Interviewer: The target is a bacterial protein of the nuclear transport factor 2 family, or possibly one domain of it: MQPEEIRAIIKQAGDAWVKEDAEAFASLFGQEGEFIVPGNRWVGRDTIRDVAEGFFKSYSNIKVEIKQIIIEGDRAAVEWYWEDREDATNRLNRADDAIVIEFKNDQIVRFREYIDTQTWGG

The starting binder is a nanobody: QVQLQESGGGLVQPGGSLRLSCAASGDISSIDLMGWYRQSPGKQRELVATIYKDGSTKHVYSVKGRFTISRENAKNAWYLQMNSLKPEDTGVYYCHAVYGRFQASWGQGTQVTVSS

A model of the two together, with the target as the first chain:
Amino acid sequence: MQPEEIRAIIKQAGDAWVKEDAEAFASLFGQEGEFIVPGNRWVGRDTIRDVAEGFFKSYSNIKVEIKQIIIEGDRAAVEWYWEDREDATNRLNRADDAIVIEFKNDQIVRFREYIDTQTWGG
Amino acid sequence: QVQLQESGGGLVQPGGSLRLSCAASGDISSIDLMGWYRQSPGKQRELVATIYKDGSTKHVYSVKGRFTISRENAKNAWYLQMNSLKPEDTGVYYCHAVYGRFQASWGQGTQVTVSS
Repeated sequence: MQPEEIRAIIKQAGDAWVKEDAEAFASLFGQEGEFIVPGNRWVGRDTIRDVAEGFFKSYSNIKVEIKQIIIEGDRAAVEWYWEDREDATNRLNRADDAIVIEFKNDQIVRFREYIDTQTWGG
Repeated sequence: QVQLQESGGGLVQPGGSLRLSCAASGDISSIDLMGWYRQSPGKQRELVATIYKDGSTKHVYSVKGRFTISRENAKNAWYLQMNSLKPEDTGVYYCHAVYGRFQASWGQGTQVTVSS
């Protein structure tokens, strides 16, 4: 893939979270794509959609600010700022994420997040 | 944090039924969704059904019409009603709670064996 295509998909992933659009996020993945976070791994577009949809039922006001994208071939590393609000408590949650992404056939095949909440007080 | 314990597994004939239960303790109000997963021999764990905080549900195609996820708030319990069981439904079934930013708890699993 070209670097500009990779950057476009990464922006679309961030925008999908901000727009609370589970289908838009899941559609960026290949049919057997992996979404990985600390302690959890989900495989397949339908599963990824369901997880995101569940998140949006409890969290809102999502902000994503891309800080850096490093591209090598069909792989990327992304740093972005994350913010959300827990609806039940109005608690503001903030994190710095590092994401390692692998691409094939213009689709995400692996999206692995490392989530640092410690900088923002946990 | 949430602790989860499954029960209700066992040996059943093809075409039979089982009801799996998942008992939850701890901060139950923090759970955003519950899922039932299964792990067949030699395979990775796969999602079977999800129930969201608002009570809506989703089931994967292979179990739709045969399995039903449900919730009983008074007992802090979740269920998977499994009807018309097939040998390919054999596996270890896990309940799974998601809360916070994709934080989760897993139960220890309950064995379901469908065999003639």

Where on the target are we looking?

Designer: At a helical stretch from Asp46 to Ser58 and the neighboring strands, which include Phe35, Asn40, Trp42 and Trp82. The site mixes charged and hydrophobic side chains. Numbering runs sequentially along each chain, without an antibody scheme. All structures and binding outcomes here are computed, and none is measured.

Interviewer: The starting nanobody is our template, the design each mutant has to beat. What does p.Tyr52Phe + p.Asp54Ser + p.Arg101Thr do to it?

Designer: It is expected to reduce affinity. These edits remove a hydroxyl and a negative charge from CDR2 and a positive charge from CDR3. Neither template nor mutant is placed reliably on the target, so contacts offer no explanation.

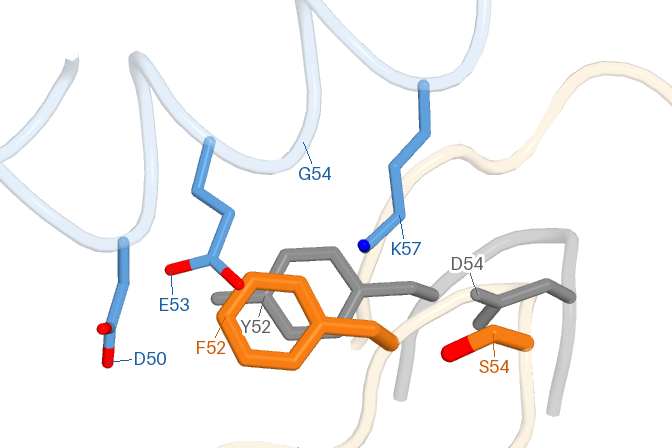
Edits p.Tyr52Phe + p.Asp54Ser, with old side chains in gray, new ones in orange and target Asp50, Glu53, Gly54 and Lys57 in blue. The close-ups each come from a single predicted structure, whose polar contacts are dashed; the text counts only contacts that most of the models share.

Interviewer: What about p.Lys53Asn + p.Lys58Tyr + p.Ala104Tyr?

Designer: The modelled interaction gets weaker. CDR2 gives up two positive charges and CDR3 gains a bulky ring, but the pose is too uncertain to say which matters.

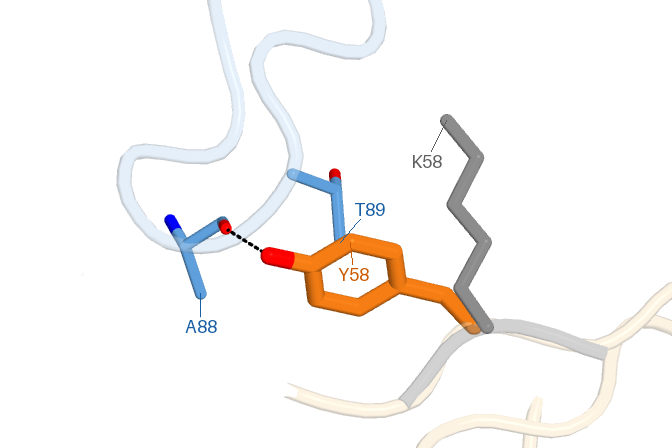
Edit p.Lys58Tyr near target Ala88 and Thr89, with the old binder overlaid on the new pose.

Interviewer: And p.Tyr52Thr + p.Ser56Ile?

Designer: Affinity is expected to fall. Both CDR2 positions become beta-branched, again with no dependable pose to interpret.

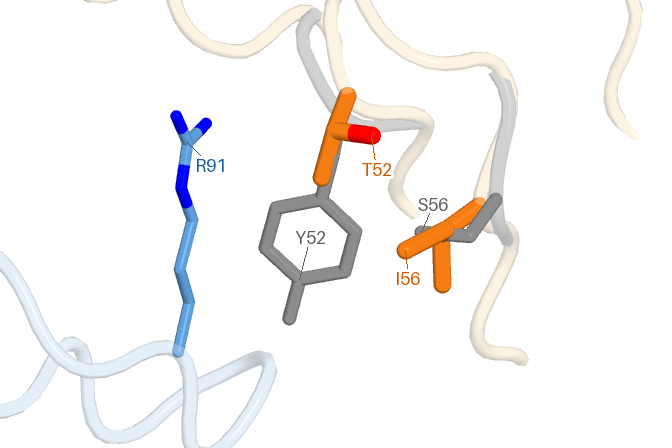
Edits p.Tyr52Thr + p.Ser56Ile near target Arg91, with the old binder overlaid on the new pose.

Interviewer: How does p.Ser56Trp + p.Tyr99Asp fare?

Designer: It weakens the modelled interaction. CDR2 gains an aromatic and CDR3 trades one for an acid, and the binder's placement stays unresolved.

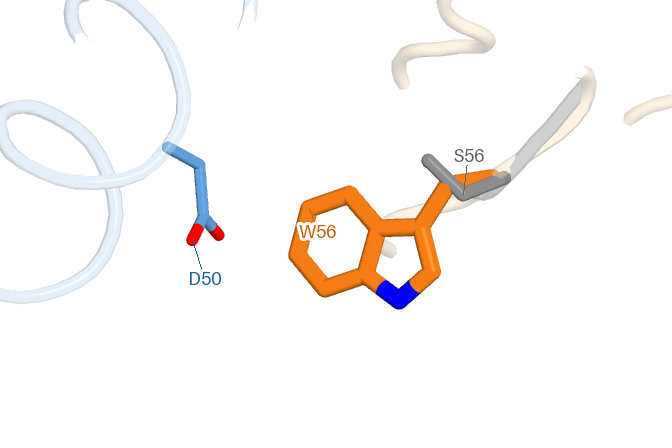
Edit p.Ser56Trp near target Asp50, with the old binder overlaid on the new pose.

Interviewer: What happens with p.Gln103Lys?

Designer: That is expected to enhance affinity, and the mutant becomes the template. There is now a credible pose, although Lys103 in CDR3 only grazes target Asn40. The added positive charge might suit a site with several acids, but so light a contact doesn't explain the gain.

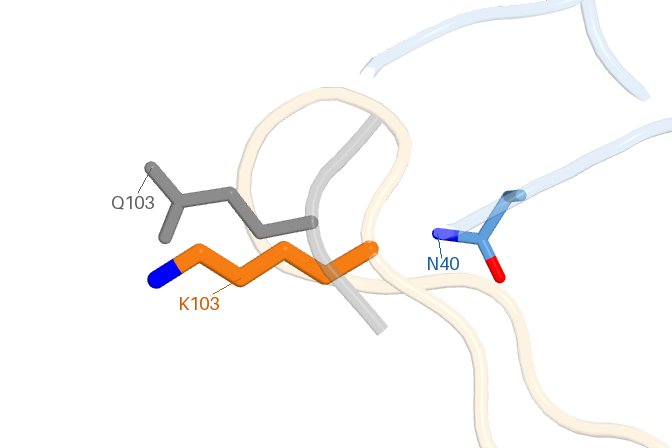
Edit p.Gln103Lys beside target Asn40.

Interviewer: With that in place, p.Leu33Thr + p.Asp54Thr + p.Ala104Leu?

Designer: The modelled interaction gets weaker, and the pose becomes unreliable again. In the template, Leu33 of CDR1 rests on target Val51, Asp54 forms a salt bridge with target Lys57, and Ala104 brushes target Asn40 and Trp42. Lost packing, a lost charge pair or added bulk could each be responsible.

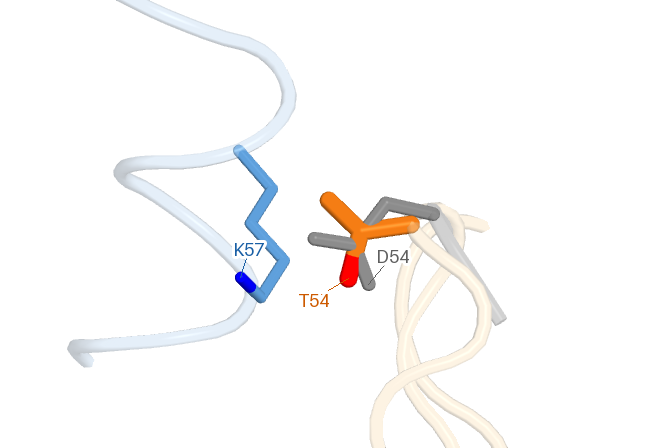
Edit p.Asp54Thr near target Lys57, with the mutant overlaid on the earlier pose.

Interviewer: And p.Tyr52Phe by itself?

Designer: It is expected to enhance affinity greatly, so we carry it forward. The binder's Tyr52 lies against target Asp50, Glu53, Gly54 and Lys57, and hydrogen-bonds to Asp50. Phe52 keeps the packing without that bond, while binder Lys58 gains a salt bridge with Asp50. Glycine leaves a flat patch on a helix that suits a ring, and removing the hydroxyl may free the acid for a charged partner. This edit was also in the first mutant, so a losing combination can contain a useful change.

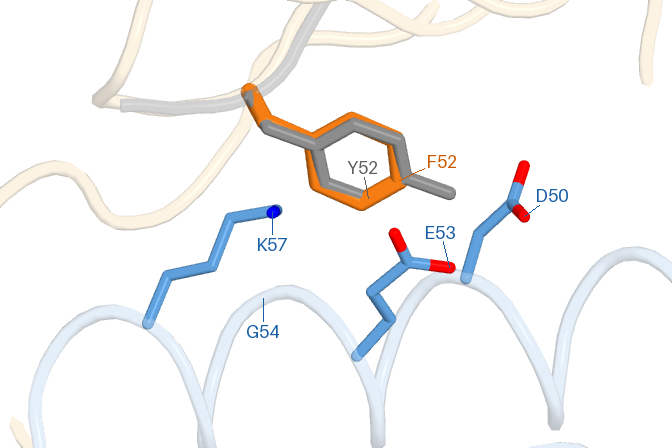
Edit p.Tyr52Phe with target Asp50, Glu53, Gly54 and Lys57.

Interviewer: What does p.Leu33Phe do?

Designer: The modelled interaction gets much weaker. Binder Leu33 now only skims target Asp50, Val51 and Gly54, whereas Phe33 presses on Val51 and Gly54. Other contacts rearrange: binder Asp32 shifts from target Gly54 to Ser58, and binder Arg101 loses a backbone hydrogen bond to target Tyr59. The ring may be too bulky to let its neighbors sit as before.

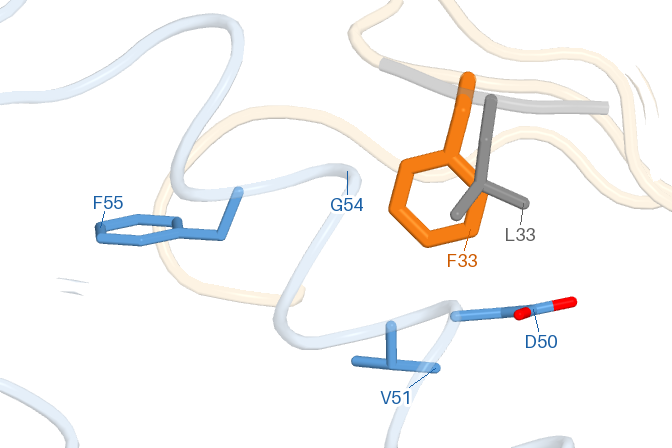
Edit p.Leu33Phe with target Asp50, Val51, Gly54 and Phe55.

Interviewer: How about p.Met34Leu + p.Lys58Arg?

Designer: Affinity is expected to rise, and both edits enter the template. Binder position 34 has no lasting target contact either way. Arg58 keeps the lysine's salt bridges with target Asp50 and Glu53 and adds packing on target Arg49, despite the like charge. Flat guanidinium groups can stack, especially with acids nearby. Binder Lys53 also gains a hydrogen bond to target Ser58. The arginine is a plausible contributor, but the edits aren't separated.

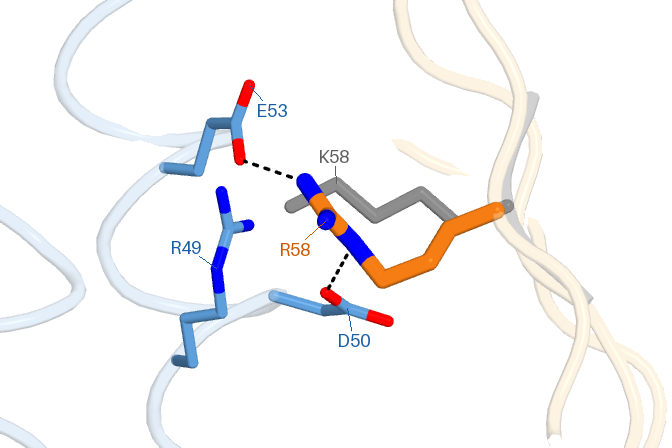
Edit p.Lys58Arg with target Arg49, Asp50 and Glu53.

Interviewer: And p.Gly100Tyr, in CDR3?

Designer: This edit is expected to reduce affinity. The glycine scarcely meets target Tyr59, while the tyrosine packs against target Phe55, Tyr59, Asp84 and Asn93 and hydrogen-bonds to Asp84. However, binder Arg101 loses its packing on Tyr59 and Asn93 and its salt bridge with Asp84. The ring seems to displace its neighbor, and the loop may also need glycine's backbone freedom.

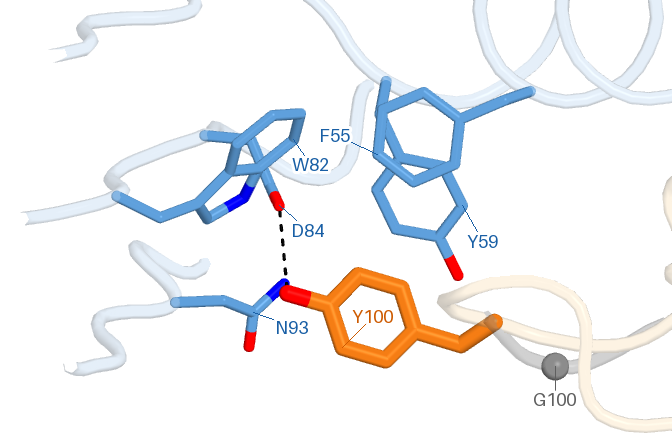
Edit p.Gly100Tyr with target Phe55, Tyr59, Trp82, Asp84 and Asn93.

Interviewer: What comes of p.Val98Thr + p.Ala104Leu?

Designer: A much weaker modelled interaction. Binder Thr98 still lies against target Trp42, as the valine does, and Leu104 makes fuller contact with target Asn40 and Trp42 than the alanine. A hydroxyl in a hydrophobic contact could be costly, or the leucine could crowd it. The contacts don't decide between these.

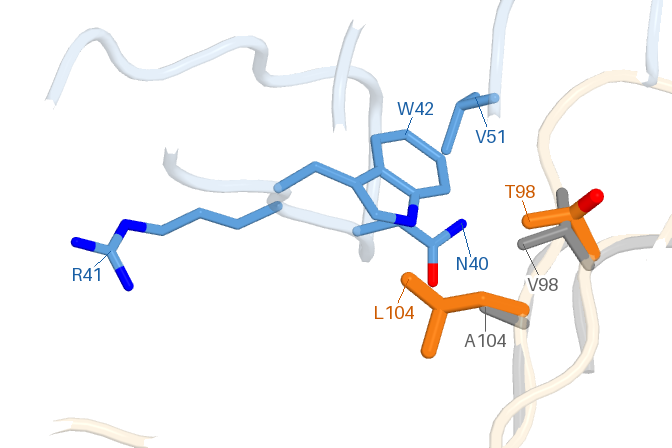
Edits p.Val98Thr + p.Ala104Leu with target Asn40, Arg41, Trp42 and Val51.

Interviewer: Take p.Leu33Lys + p.Arg58His + p.Ala104Ser.

Designer: Affinity is expected to drop sharply, and no trustworthy pose remains. Lysine replaces a leucine packed against target Asp50, and serine adds polarity beside target Trp42. Histidine, shorter and mostly neutral, is a poor substitute for an arginine paired with target Asp50 and Glu53. Any of these could contribute.

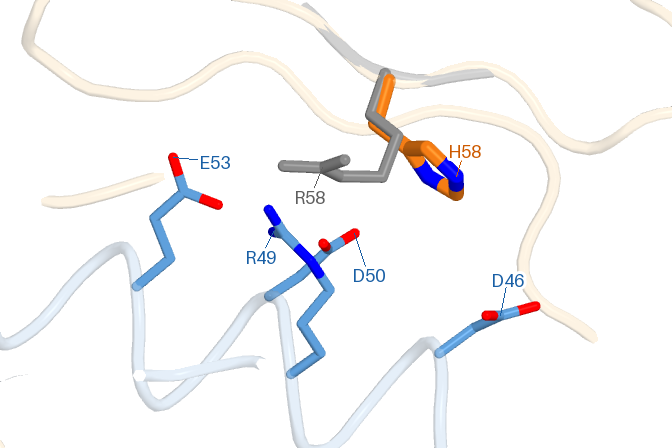
Edit p.Arg58His near target Asp46, Arg49, Asp50 and Glu53, with the mutant overlaid on the earlier pose.

Interviewer: And p.Phe52Ile + p.Asp54Asn?

Designer: The modelled interaction gets far weaker, and the binder's position becomes uncertain. The mutant gives up both the ring lying on the target helix and the charge that pairs with target Lys57, so the cost can't be assigned to either alone.

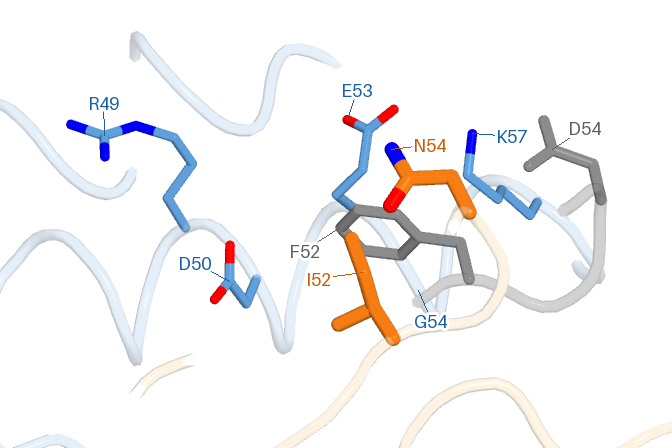
Edits p.Phe52Ile + p.Asp54Asn with target Arg49, Asp50, Glu53, Gly54 and Lys57.

Interviewer: What about p.Ile31Leu, in CDR1?

Designer: Expected affinity is about the same, so the template stays. Neither side chain has a persistent contact with the target. Binder Phe102 picks up packing on target Phe35 and Val37, with no clear net benefit.

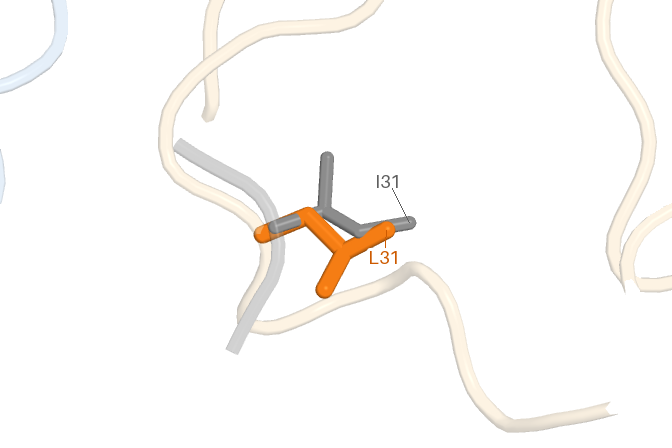
Edit p.Ile31Leu, with no target residue close enough to draw.

Interviewer: How does p.Thr50Trp + p.Phe52Leu come out?

Designer: It is expected to reduce affinity greatly. Binder Thr50 hydrogen-bonds to target Asp50. The tryptophan loses that bond and spreads across target Trp42, Thr47, Asp50 and Val51, while Leu52 retains only target Lys57 of the phenylalanine's partners. The pose shifts, and binder His96 loses its hydrogen bond to target Trp42. Extra bulk at one position and a missing ring at the other may together unseat CDR2.

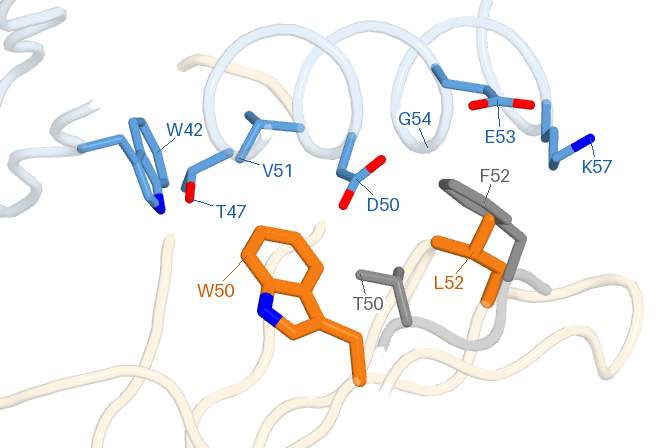
Edits p.Thr50Trp + p.Phe52Leu with target Trp42, Thr47, Asp50, Val51 and Lys57.

Interviewer: And p.Ile31Leu + p.Asp32Asn + p.Tyr99Trp?

Designer: The modelled interaction gets stronger, and this is the new template. Binder Asn32 keeps the aspartate's packing on target Gly54 and hydrogen bond to target Ser58, while positions 31 and 99 make no sustained contact. Packing appears between binder Leu33 and target Val51, binder Leu47 and target Thr47, and binder His96 and target Trp42, though binder Arg101 loses its salt bridge with target Asp84. Since p.Ile31Leu alone changes little, the gain probably involves the other edits, perhaps through loop shape or one less negative charge.

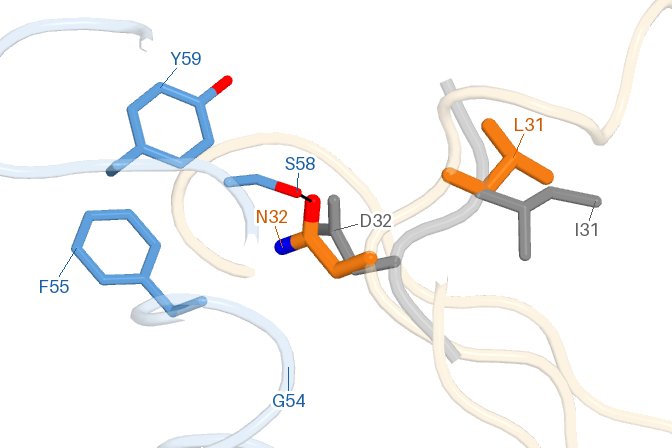
Edits p.Ile31Leu + p.Asp32Asn with target Gly54, Phe55, Ser58 and Tyr59.

Interviewer: What does p.Val98Arg give?

Designer: A large loss of expected affinity. The arginine still contacts target Trp42 and also reaches target Val51, putting a long, charged side chain in hydrophobic surroundings. Hydrogen bonds from binder His96 to Trp42 and from binder Tyr37 to target Thr47 disappear. Taken with the Thr98 mutant, this suggests the position prefers something compact and nonpolar.

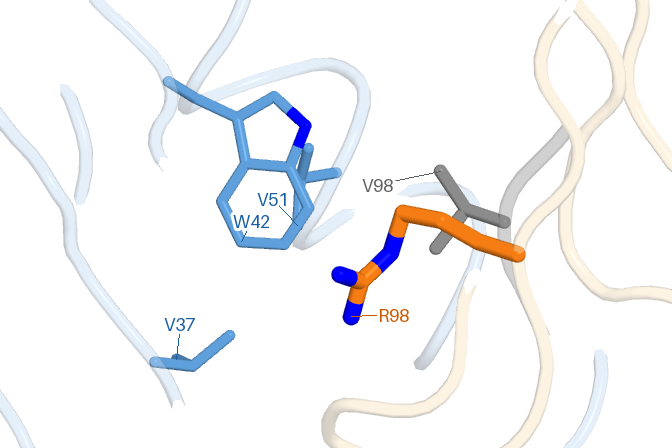
Edit p.Val98Arg with target Val37, Trp42 and Val51.

Interviewer: And p.Gly100Ser?

Designer: The modelled interaction gets weaker. Serine, like glycine, only brushes target Phe55 and Tyr59, but binder Tyr37 and Leu47 lose their hydrogen bond and packing, respectively, with target Thr47. Since both a small and a large replacement lose ground, the loop may depend on a backbone shape that glycine allows.

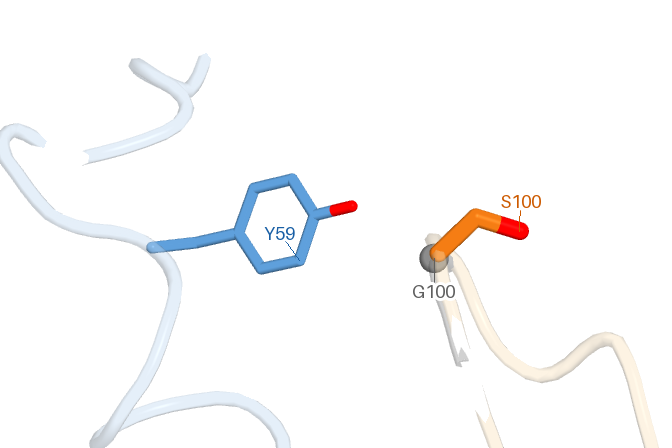
Edit p.Gly100Ser beside target Tyr59.

Interviewer: Which design comes out best overall?

Designer: The current template, carrying p.Ile31Leu + p.Asp32Asn + p.Met34Leu + p.Tyr52Phe + p.Lys58Arg + p.Tyr99Trp + p.Gln103Lys. Its modelled interaction is far stronger than the starting nanobody's, and its interface is predicted with confidence.

Its sequence is: QVQLQESGGGLVQPGGSLRLSCAASGDISSLNLLGWYRQSPGKQRELVATIFKDGSTRHVYSVKGRFTISRENAKNAWYLQMNSLKPEDTGVYYCHAVWGRFKASWGQGTQVTVSS

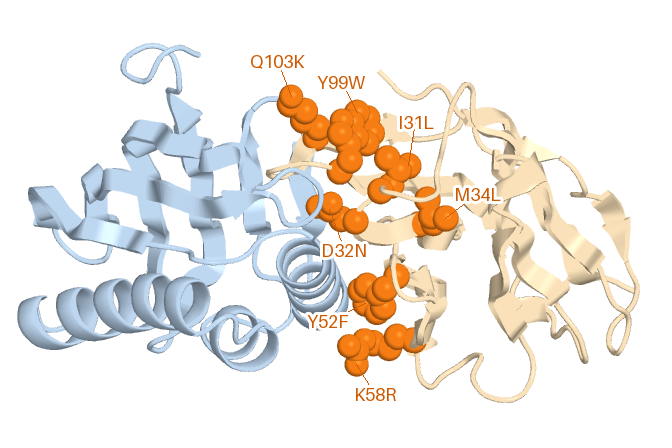
The whole final complex, with the target pale blue, the binder pale orange and side chains that differ from the start as orange spheres.

Interviewer: So what does this target want from a binder?

Designer: Along the target helix, the predictions favor a ring without a hydroxyl at binder position 52, lying over target Gly54, with matched polar partners around it. Binder Arg58 pairs with target Asp50 and Glu53, binder Asp54 with target Lys57, and binder Thr50 hydrogen-bonds to target Asp50. Binder Asn32 bonds to target Ser58, Leu33 provides moderate bulk against target Val51, and framework Tyr37 and Leu47 hold target Thr47.

In CDR3, they favor compact, nonpolar Val98 against target Trp42, accompanied by His96 and a small Ala104, along with glycine at 100 and lysine at 103. Binder Phe102 sits among target Trp17, Phe35, Val37, Trp42, Val51 and Phe55, and binder Arg101 forms salt bridges with target Asp97 and Glu113. Those two look central, though neither is edited on its own.

The predictions disfavor a ring at binder position 33, arginine at 98 and replacing Gly100. Less certainly, because those edits come in groups, they disfavor losing the ring at 52, removing the charges at 54 and 58, or enlarging 50 and 104. Bulk that adds contacts of its own while disturbing its neighbors tends to weaken the modelled interaction.